Researcher: The target is an HMA2 domain-containing protein from Treponema sp., possibly just one domain of it, and the binder is a nanobody, numbered sequentially along its chain.

Target: MIITSFIPGRVRLRAKIFTDAELYVRAESIFKNSFGNAIKNYEYNPLNGSILIEYDSTKIPLENLMLRQDFFKKLNYQAEHFSAKNRDVIVTMLDELEKLLKEL

Starting nanobody: QVQLQESGGGLVQPGGSLRLSCAASGDISSIQRVGWYRQSPGKQRELVATIFIFGGKDHVYSVKGRFTISRENAKNAWYLQMNSLKPEDTGVYYCHAALRGNRDSWGQGTQVTVSS

Modelled complex:
């Protein structure tokens, strides 16, 4: 996953997993359910897997997310090597992500 | 705000077809994605098909090959064509719009019953 631009309250990122429509819709649901009160705008490019997020940074629990950084590093590794071979692993990790974010 | 109204549900025999309609009104330009979801008895609501609106073009995805989502721009309407229906397809079908600004809108749902 590549962060292509960043300023406080606005991030653009790109990942191969977001070109898979079913994985994207699952990821979108997870983030909106967990951080919906912080998100101001959410734009998605299905052709290249780019997502723009505008958000209220004061509503993001950064310290709690950093305590879970090992999970996010593992998820990012799988997402960077995304293929048909690891798709089921990524689906499982998205389910784990949803559970983790509900505990925040 | 966007208002969604579904129509076209009903009773159909196994092997039959139905076409569901979703008419949108209000702030149409704020719509980034439209999807059809279904909820079968005792199950959670699940995605059936979706259209992403990007770069003035529609990008279509369907979970099942028997179901096809399409858009009629002139009427601000979206359709779910359901073919080769099975009893397991019985449920309430909802139209959903994802809007700019992390907003969404749901229709009230339309019942589809597949039975002899």

Where is the site?

Modeller: It spans a helix from Ala21 to Lys32 and a stretch of strand and loop from Ile39 to Leu47. All structures and binding effects here are computed, not measured.

The nanobody's CDR1 forms a salt bridge from Arg33 to target Glu28. In CDR2, Phe52, Phe54 and His59 cover target Ala21, Tyr24 and Tyr44 through Leu47. In CDR3, Gly101 and Asn102 reach target Asn41, Lys32, Gly36 and Ile39. From the framework, Tyr61 hydrogen-bonds to target Glu22, and the nanobody's own Leu47 rests on target Val25.

Researcher: Would G101L, in CDR3, make a stronger or a weaker candidate?

Modeller: Neither; predicted binding seems equivalent, so the starting design remains the incumbent. Glycine and leucine both hydrogen-bond to target Asn41 through their backbone, and the added side chain finds no partner.

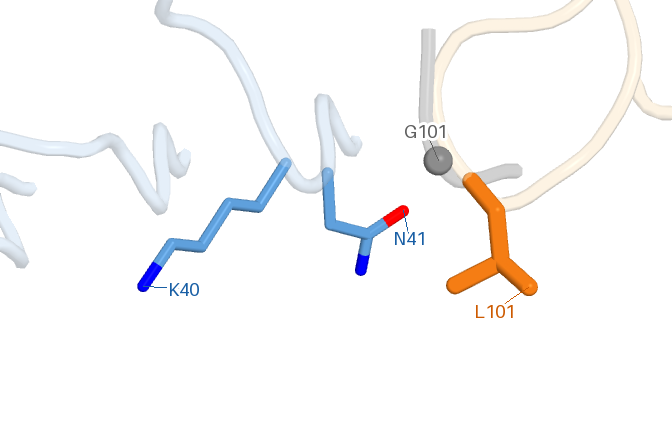
G101L beside target Lys40 and Asn41, with the old side chain gray, the new one orange and target residues blue. Dashes in these pictures mark polar contacts in a single prediction; some don't hold up in repeat predictions, and the text doesn't count them.

Researcher: True or false: Q32V, in CDR1, binds less tightly than the incumbent.

Modeller: True, it is predicted to bind less tightly. Gln32 only grazes target Tyr42 and Glu43, yet valine leaves no reliable binding pose. A long polar side chain may suit this strand better than a short, branched one.

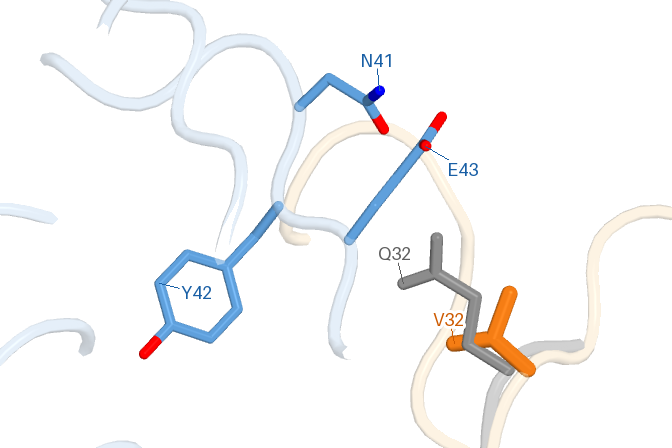
Q32V laid onto the earlier design's pose, with target Asn41, Tyr42 and Glu43.

Researcher: Is V34L, also in CDR1, likely to make the binder stickier?

Modeller: Yes, far stickier in the prediction, and it becomes the incumbent. Neither valine nor leucine keeps steady contact with the target, but neighbouring Arg33 now also packs against target Val25. The larger side chain may reposition CDR1 from within, though that is an inference.

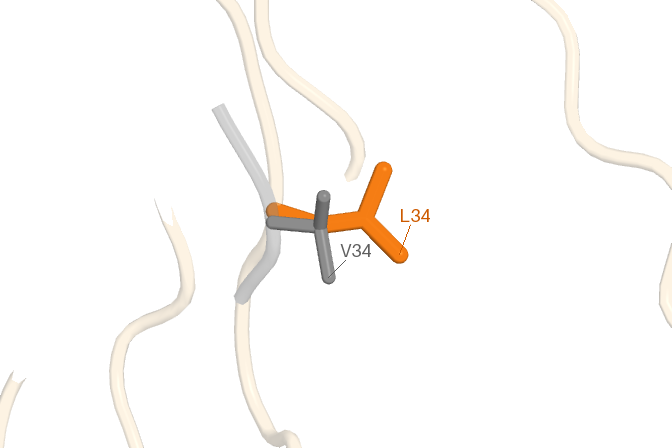
V34L, with no target residue close enough to be drawn.

Researcher: Is F52V, in CDR2, an upgrade?

Modeller: No, a predicted downgrade. The Phe52 ring lies across a largely hydrophobic patch of target Ala21, Tyr24, Val25, Tyr44 and Pro46. Valine keeps only Tyr44 and Pro46, apparently too short to reach the helix.

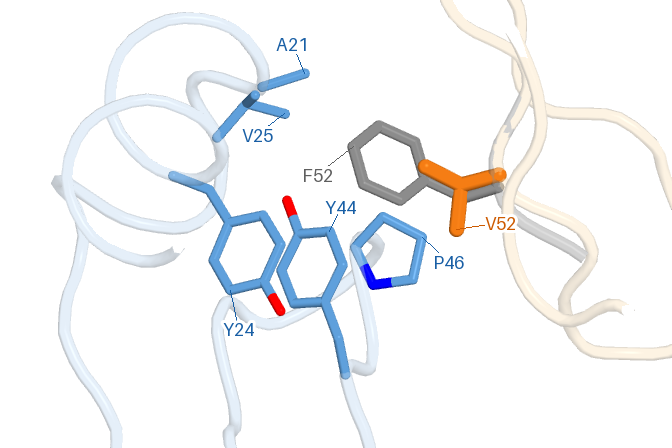
F52V with target Ala21, Tyr24, Val25, Tyr44 and Pro46.

Researcher: Would R33W be a stronger or a weaker candidate?

Modeller: Far weaker, the predictions suggest. Arg33 packs against target Val25 while its positive tip pairs with Glu28. Tryptophan offers bulk but no charge, and the model cannot place the variant with confidence.

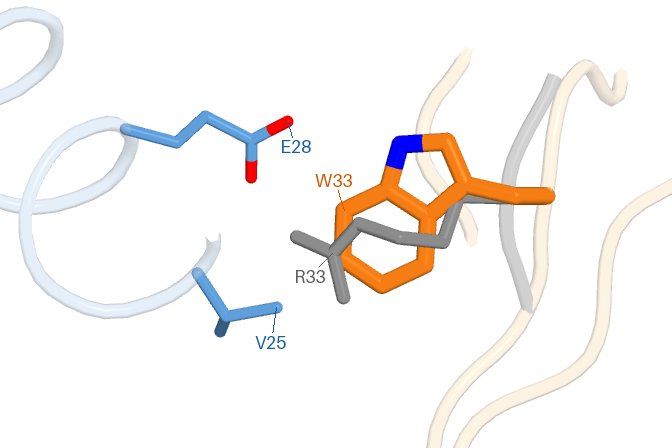
R33W laid onto the earlier design's pose, with target Val25 and Glu28.

Researcher: True or false: F54G, in CDR2, loosens binding.

Modeller: True, computed binding is weaker. Phe54 rests on target Asn45 and Pro46, whereas glycine makes no lasting contact. Binder His59 also loses target Leu47, so removing the ring may unsettle more of the loop.

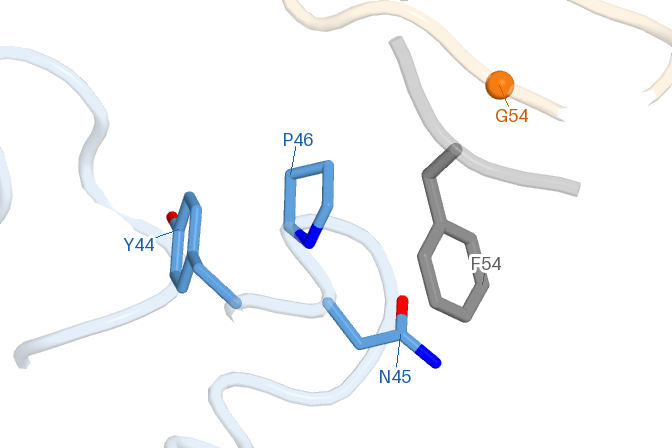
F54G with target Tyr44, Asn45 and Pro46.

Researcher: Is F54Q likely to make it stickier?

Modeller: No, predicted binding is about unchanged, and Phe54 stays. Glutamine covers target Asn45 and Pro46 just as phenylalanine does, which suggests this spot accepts a polar side chain with enough reach.

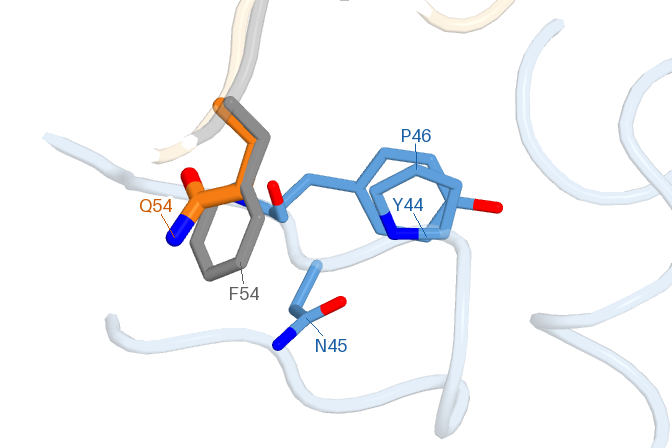
F54Q with target Tyr44, Asn45 and Pro46.

Researcher: Is F52L an upgrade?

Modeller: No, a large predicted downgrade. Phenylalanine spans the patch from target Ala21 to Pro46, but leucine gives no dependable pose. Being hydrophobic seems insufficient, and the flat ring probably matters. The contacts don't explain why leucine fares worse than the smaller valine.

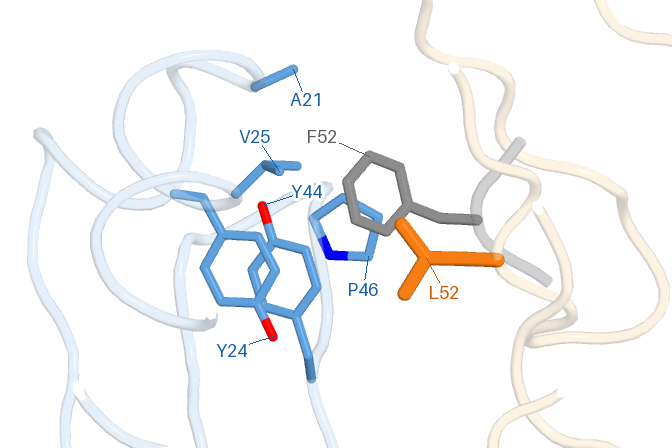
F52L with target Ala21, Tyr24, Val25, Tyr44 and Pro46.

Researcher: Would R33N be stronger or weaker?

Modeller: Much weaker, by prediction. Asparagine is polar but short and neutral, so it cannot reproduce arginine's salt bridge to target Glu28 and may fall short of Val25 too. No convincing pose emerges.

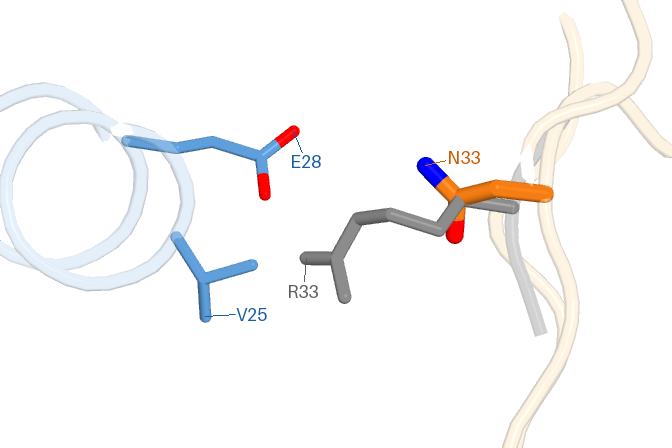
R33N with target Val25 and Glu28.

Researcher: True or false: F54Y binds less tightly than the incumbent.

Modeller: False; it is predicted to bind more tightly, and it takes over as incumbent, carrying V34L along. Tyrosine keeps the packing on target Asn45 and Pro46, extends it to Leu47 and adds a hydrogen bond to Asn45. A ring with a hydroxyl seems well matched to this partly polar turn.

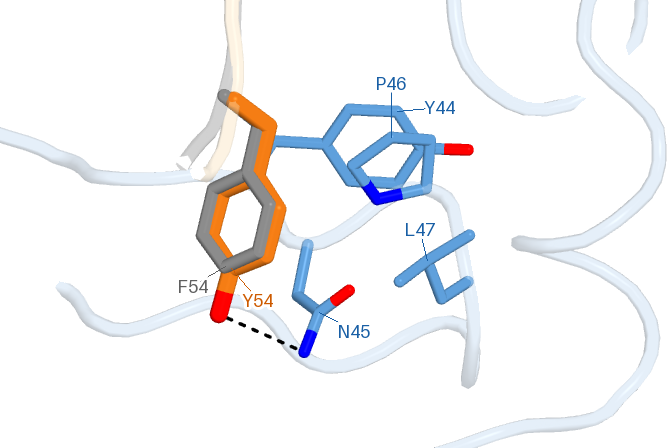
F54Y with target Tyr44, Asn45, Pro46 and Leu47.

Researcher: Is Q32F likely to make the binder stickier?

Modeller: No, far less sticky in the model. In the incumbent, Gln32 hydrogen-bonds to the backbone of target Tyr42. Phenylalanine packs against that residue but cannot form the bond. Together with the valine result, this suggests the position needs a polar group.

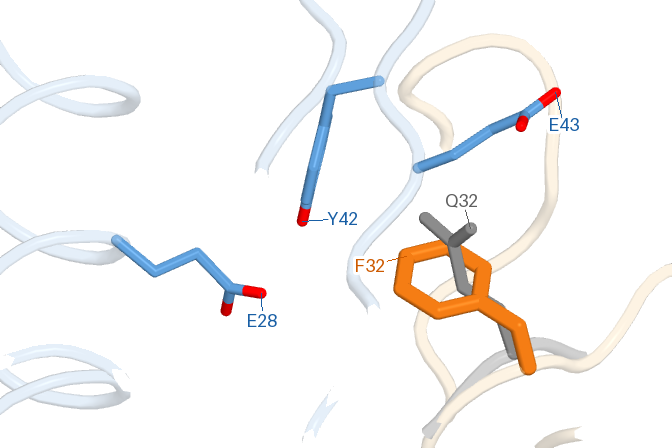
Q32F with target Glu28, Tyr42 and Glu43.

Researcher: Is N102Y, in CDR3, an upgrade?

Modeller: No, a predicted downgrade. Asn102 packs on target Ile39 and Tyr42 and hydrogen-bonds to the backbone at Gly36 and Ile39. Tyrosine extends the packing to Phe31, Lys32 and Gly36 and bonds to the Lys32 backbone instead, while binder Val63 gains target Glu22. However, the hydrogen bonds from binder Gln32 to target Tyr42 and from binder Gly101 to target Asn41 disappear. The bulky ring may push the nanobody off the strand.

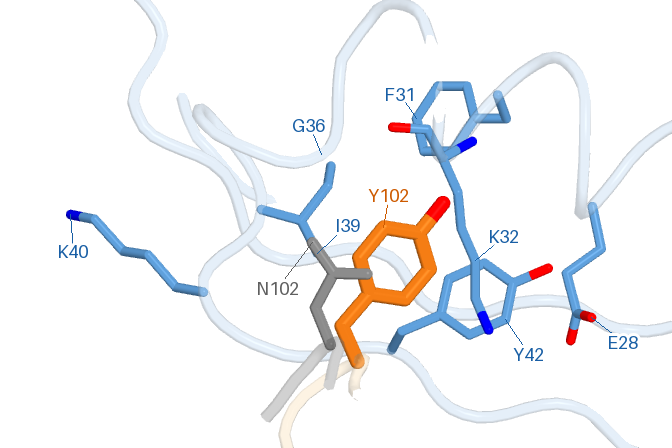
N102Y with target Glu28, Phe31, Lys32, Gly36, Ile39, Lys40 and Tyr42.

Researcher: Would Y54N be a stronger or a weaker candidate?

Modeller: Far weaker, it seems from the model. Tyrosine's packing and hydrogen bond at the target's Asn45 turn give way to a faint brush with Leu47, and binder His59 loses Leu47, as it does with glycine. Asparagine is probably too short.

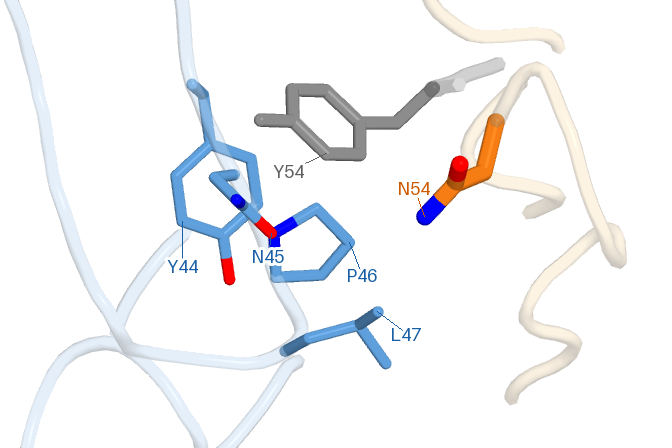
Y54N with target Tyr44, Asn45, Pro46 and Leu47.

Researcher: True or false: N102S weakens binding.

Modeller: False; predicted binding is tighter, and N102S joins V34L and F54Y in the incumbent. Serine gives up asparagine's hydrogen bonds to the target backbone but still packs on Ile39 and Tyr42. Binder Val63 gains target Glu22, though it does so with N102Y too, so the contacts don't fully explain the gain. A small residue may simply seat more easily.

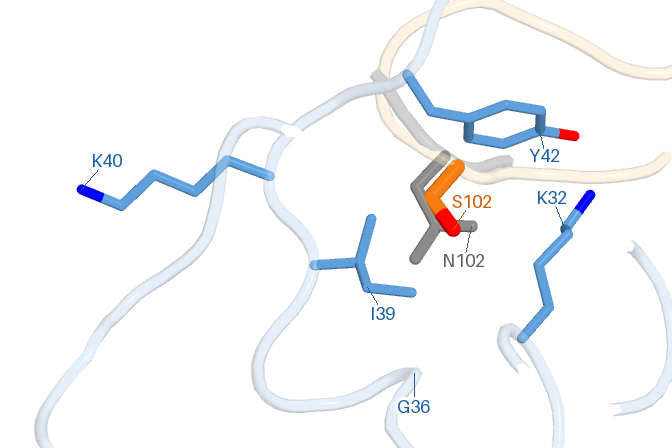
N102S with target Lys32, Gly36, Ile39, Lys40 and Tyr42.

Researcher: Is R33V likely to make it stickier?

Modeller: No, it is expected to be much less sticky. Valine could in principle suit target Val25, but it has neither arginine's reach nor a charge for Glu28, and the model settles on no trustworthy pose.

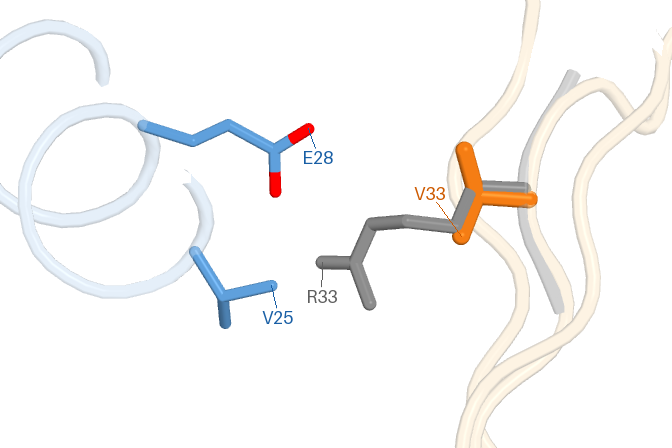
R33V laid onto the earlier design's pose, with target Val25 and Glu28.

Researcher: Is G55D, in CDR2, an upgrade?

Modeller: No, more of a predicted sidegrade, so Gly55 stays. Neither residue holds a contact with the target, and the new negative charge presumably faces solvent.

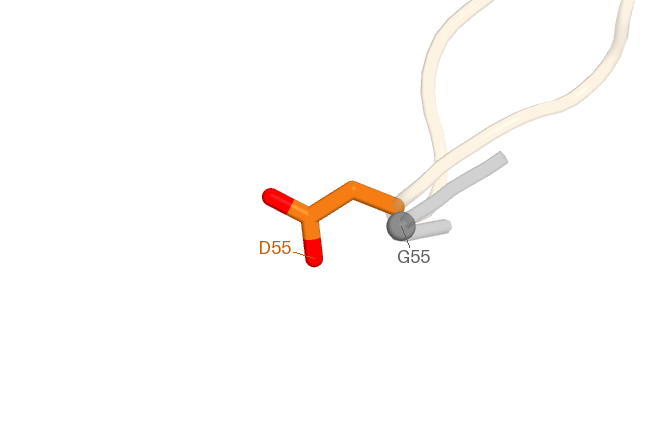
G55D, with no target residue near enough to be shown.

Researcher: Would F52R be stronger or weaker?

Modeller: Far weaker, as modelled. Arginine retains target Tyr44 and Pro46 but loses the ring's contacts with Ala21, Tyr24 and Val25. Placing a charge on this hydrophobic patch probably adds to the cost.

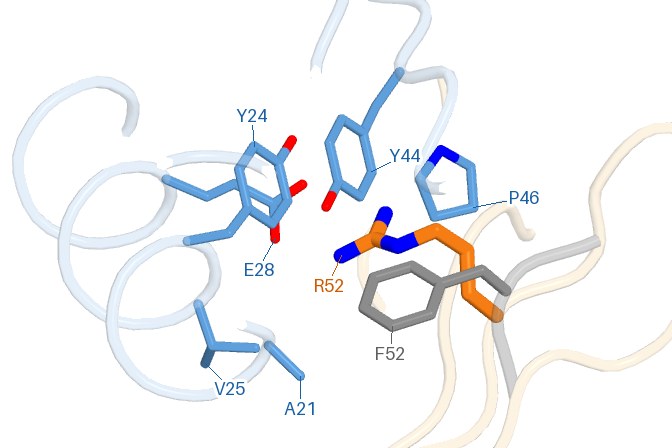
F52R with target Ala21, Tyr24, Val25, Glu28, Tyr44 and Pro46.

Researcher: True or false: Y54Q binds less tightly than the incumbent.

Modeller: True, predicted binding is looser. Glutamine still touches target Asn45 and Pro46, but lacks tyrosine's hydrogen bond to Asn45 and its packing, in this incumbent, on Tyr44. That fits the earlier steps, where glutamine only matches phenylalanine and tyrosine beats it.

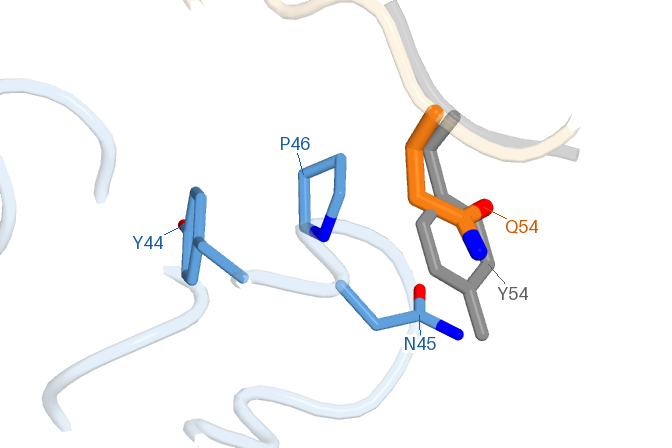
Y54Q with target Tyr44, Asn45 and Pro46.

Researcher: Is R33I likely to make the binder stickier?

Modeller: No, far less sticky by prediction. Isoleucine cannot replace the salt bridge to target Glu28, and the pose again becomes uncertain. Neutral replacements fare badly whether aromatic, polar or aliphatic, which points to arginine's charge and length.

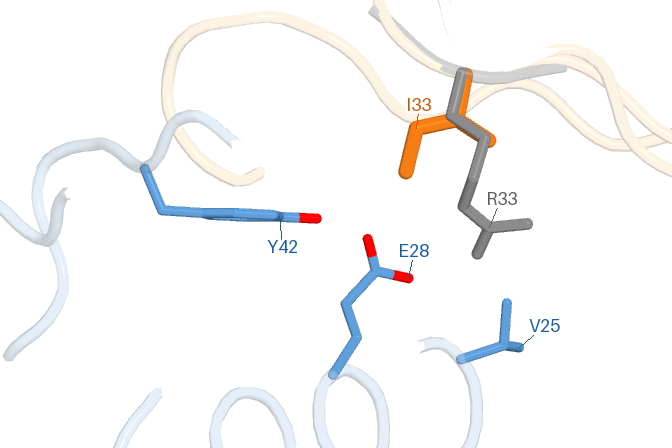
R33I laid onto the earlier design's pose, with target Val25, Glu28 and Tyr42.

Researcher: Which design comes out best overall?

Modeller: V34L+F54Y+N102S, which is predicted to bind far better than the start and has a confidently modelled interface.

Its sequence: QVQLQESGGGLVQPGGSLRLSCAASGDISSIQRLGWYRQSPGKQRELVATIFIYGGKDHVYSVKGRFTISRENAKNAWYLQMNSLKPEDTGVYYCHAALRGSRDSWGQGTQVTVSS

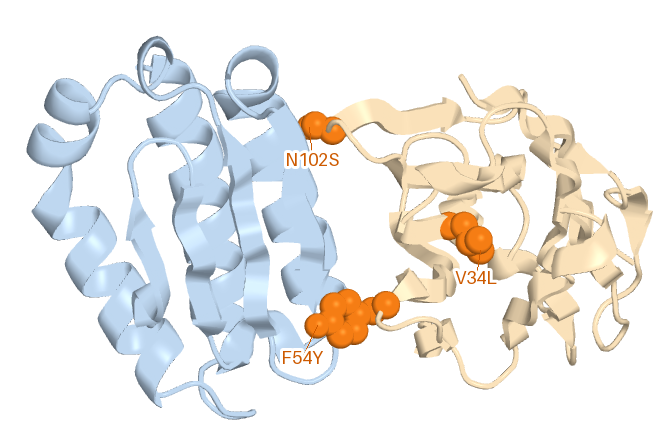
The whole final complex, with the target pale blue, the binder pale orange and the side chains that differ from the start as orange spheres.

Researcher: What does this target want from a binder?

Modeller: The predictions favor a long, positive side chain at binder position 33, arginine here, to pair with target Glu28 and lie against Val25. They favor phenylalanine at 52, spanning the hydrophobic patch between helix and strand, and tyrosine at 54, packing on the turn while hydrogen-bonding to target Asn45. Glutamine at 32 suits the target's Tyr42 backbone, a small serine at 102 fits against target Ile39 and Tyr42, and leucine at 34 seems to help indirectly.

Around these, binder Leu47 and His59 add packing, Tyr61 and Val63 meet target Glu22, and Asp104 forms a salt bridge with target Lys32, although no step tests them. Positions 55 and 101 tolerate the mutations tried. The predictions argue against neutral residues at 33, aliphatic or charged ones at 52, short ones at 54, hydrophobic ones at 32 and a bulky ring at 102.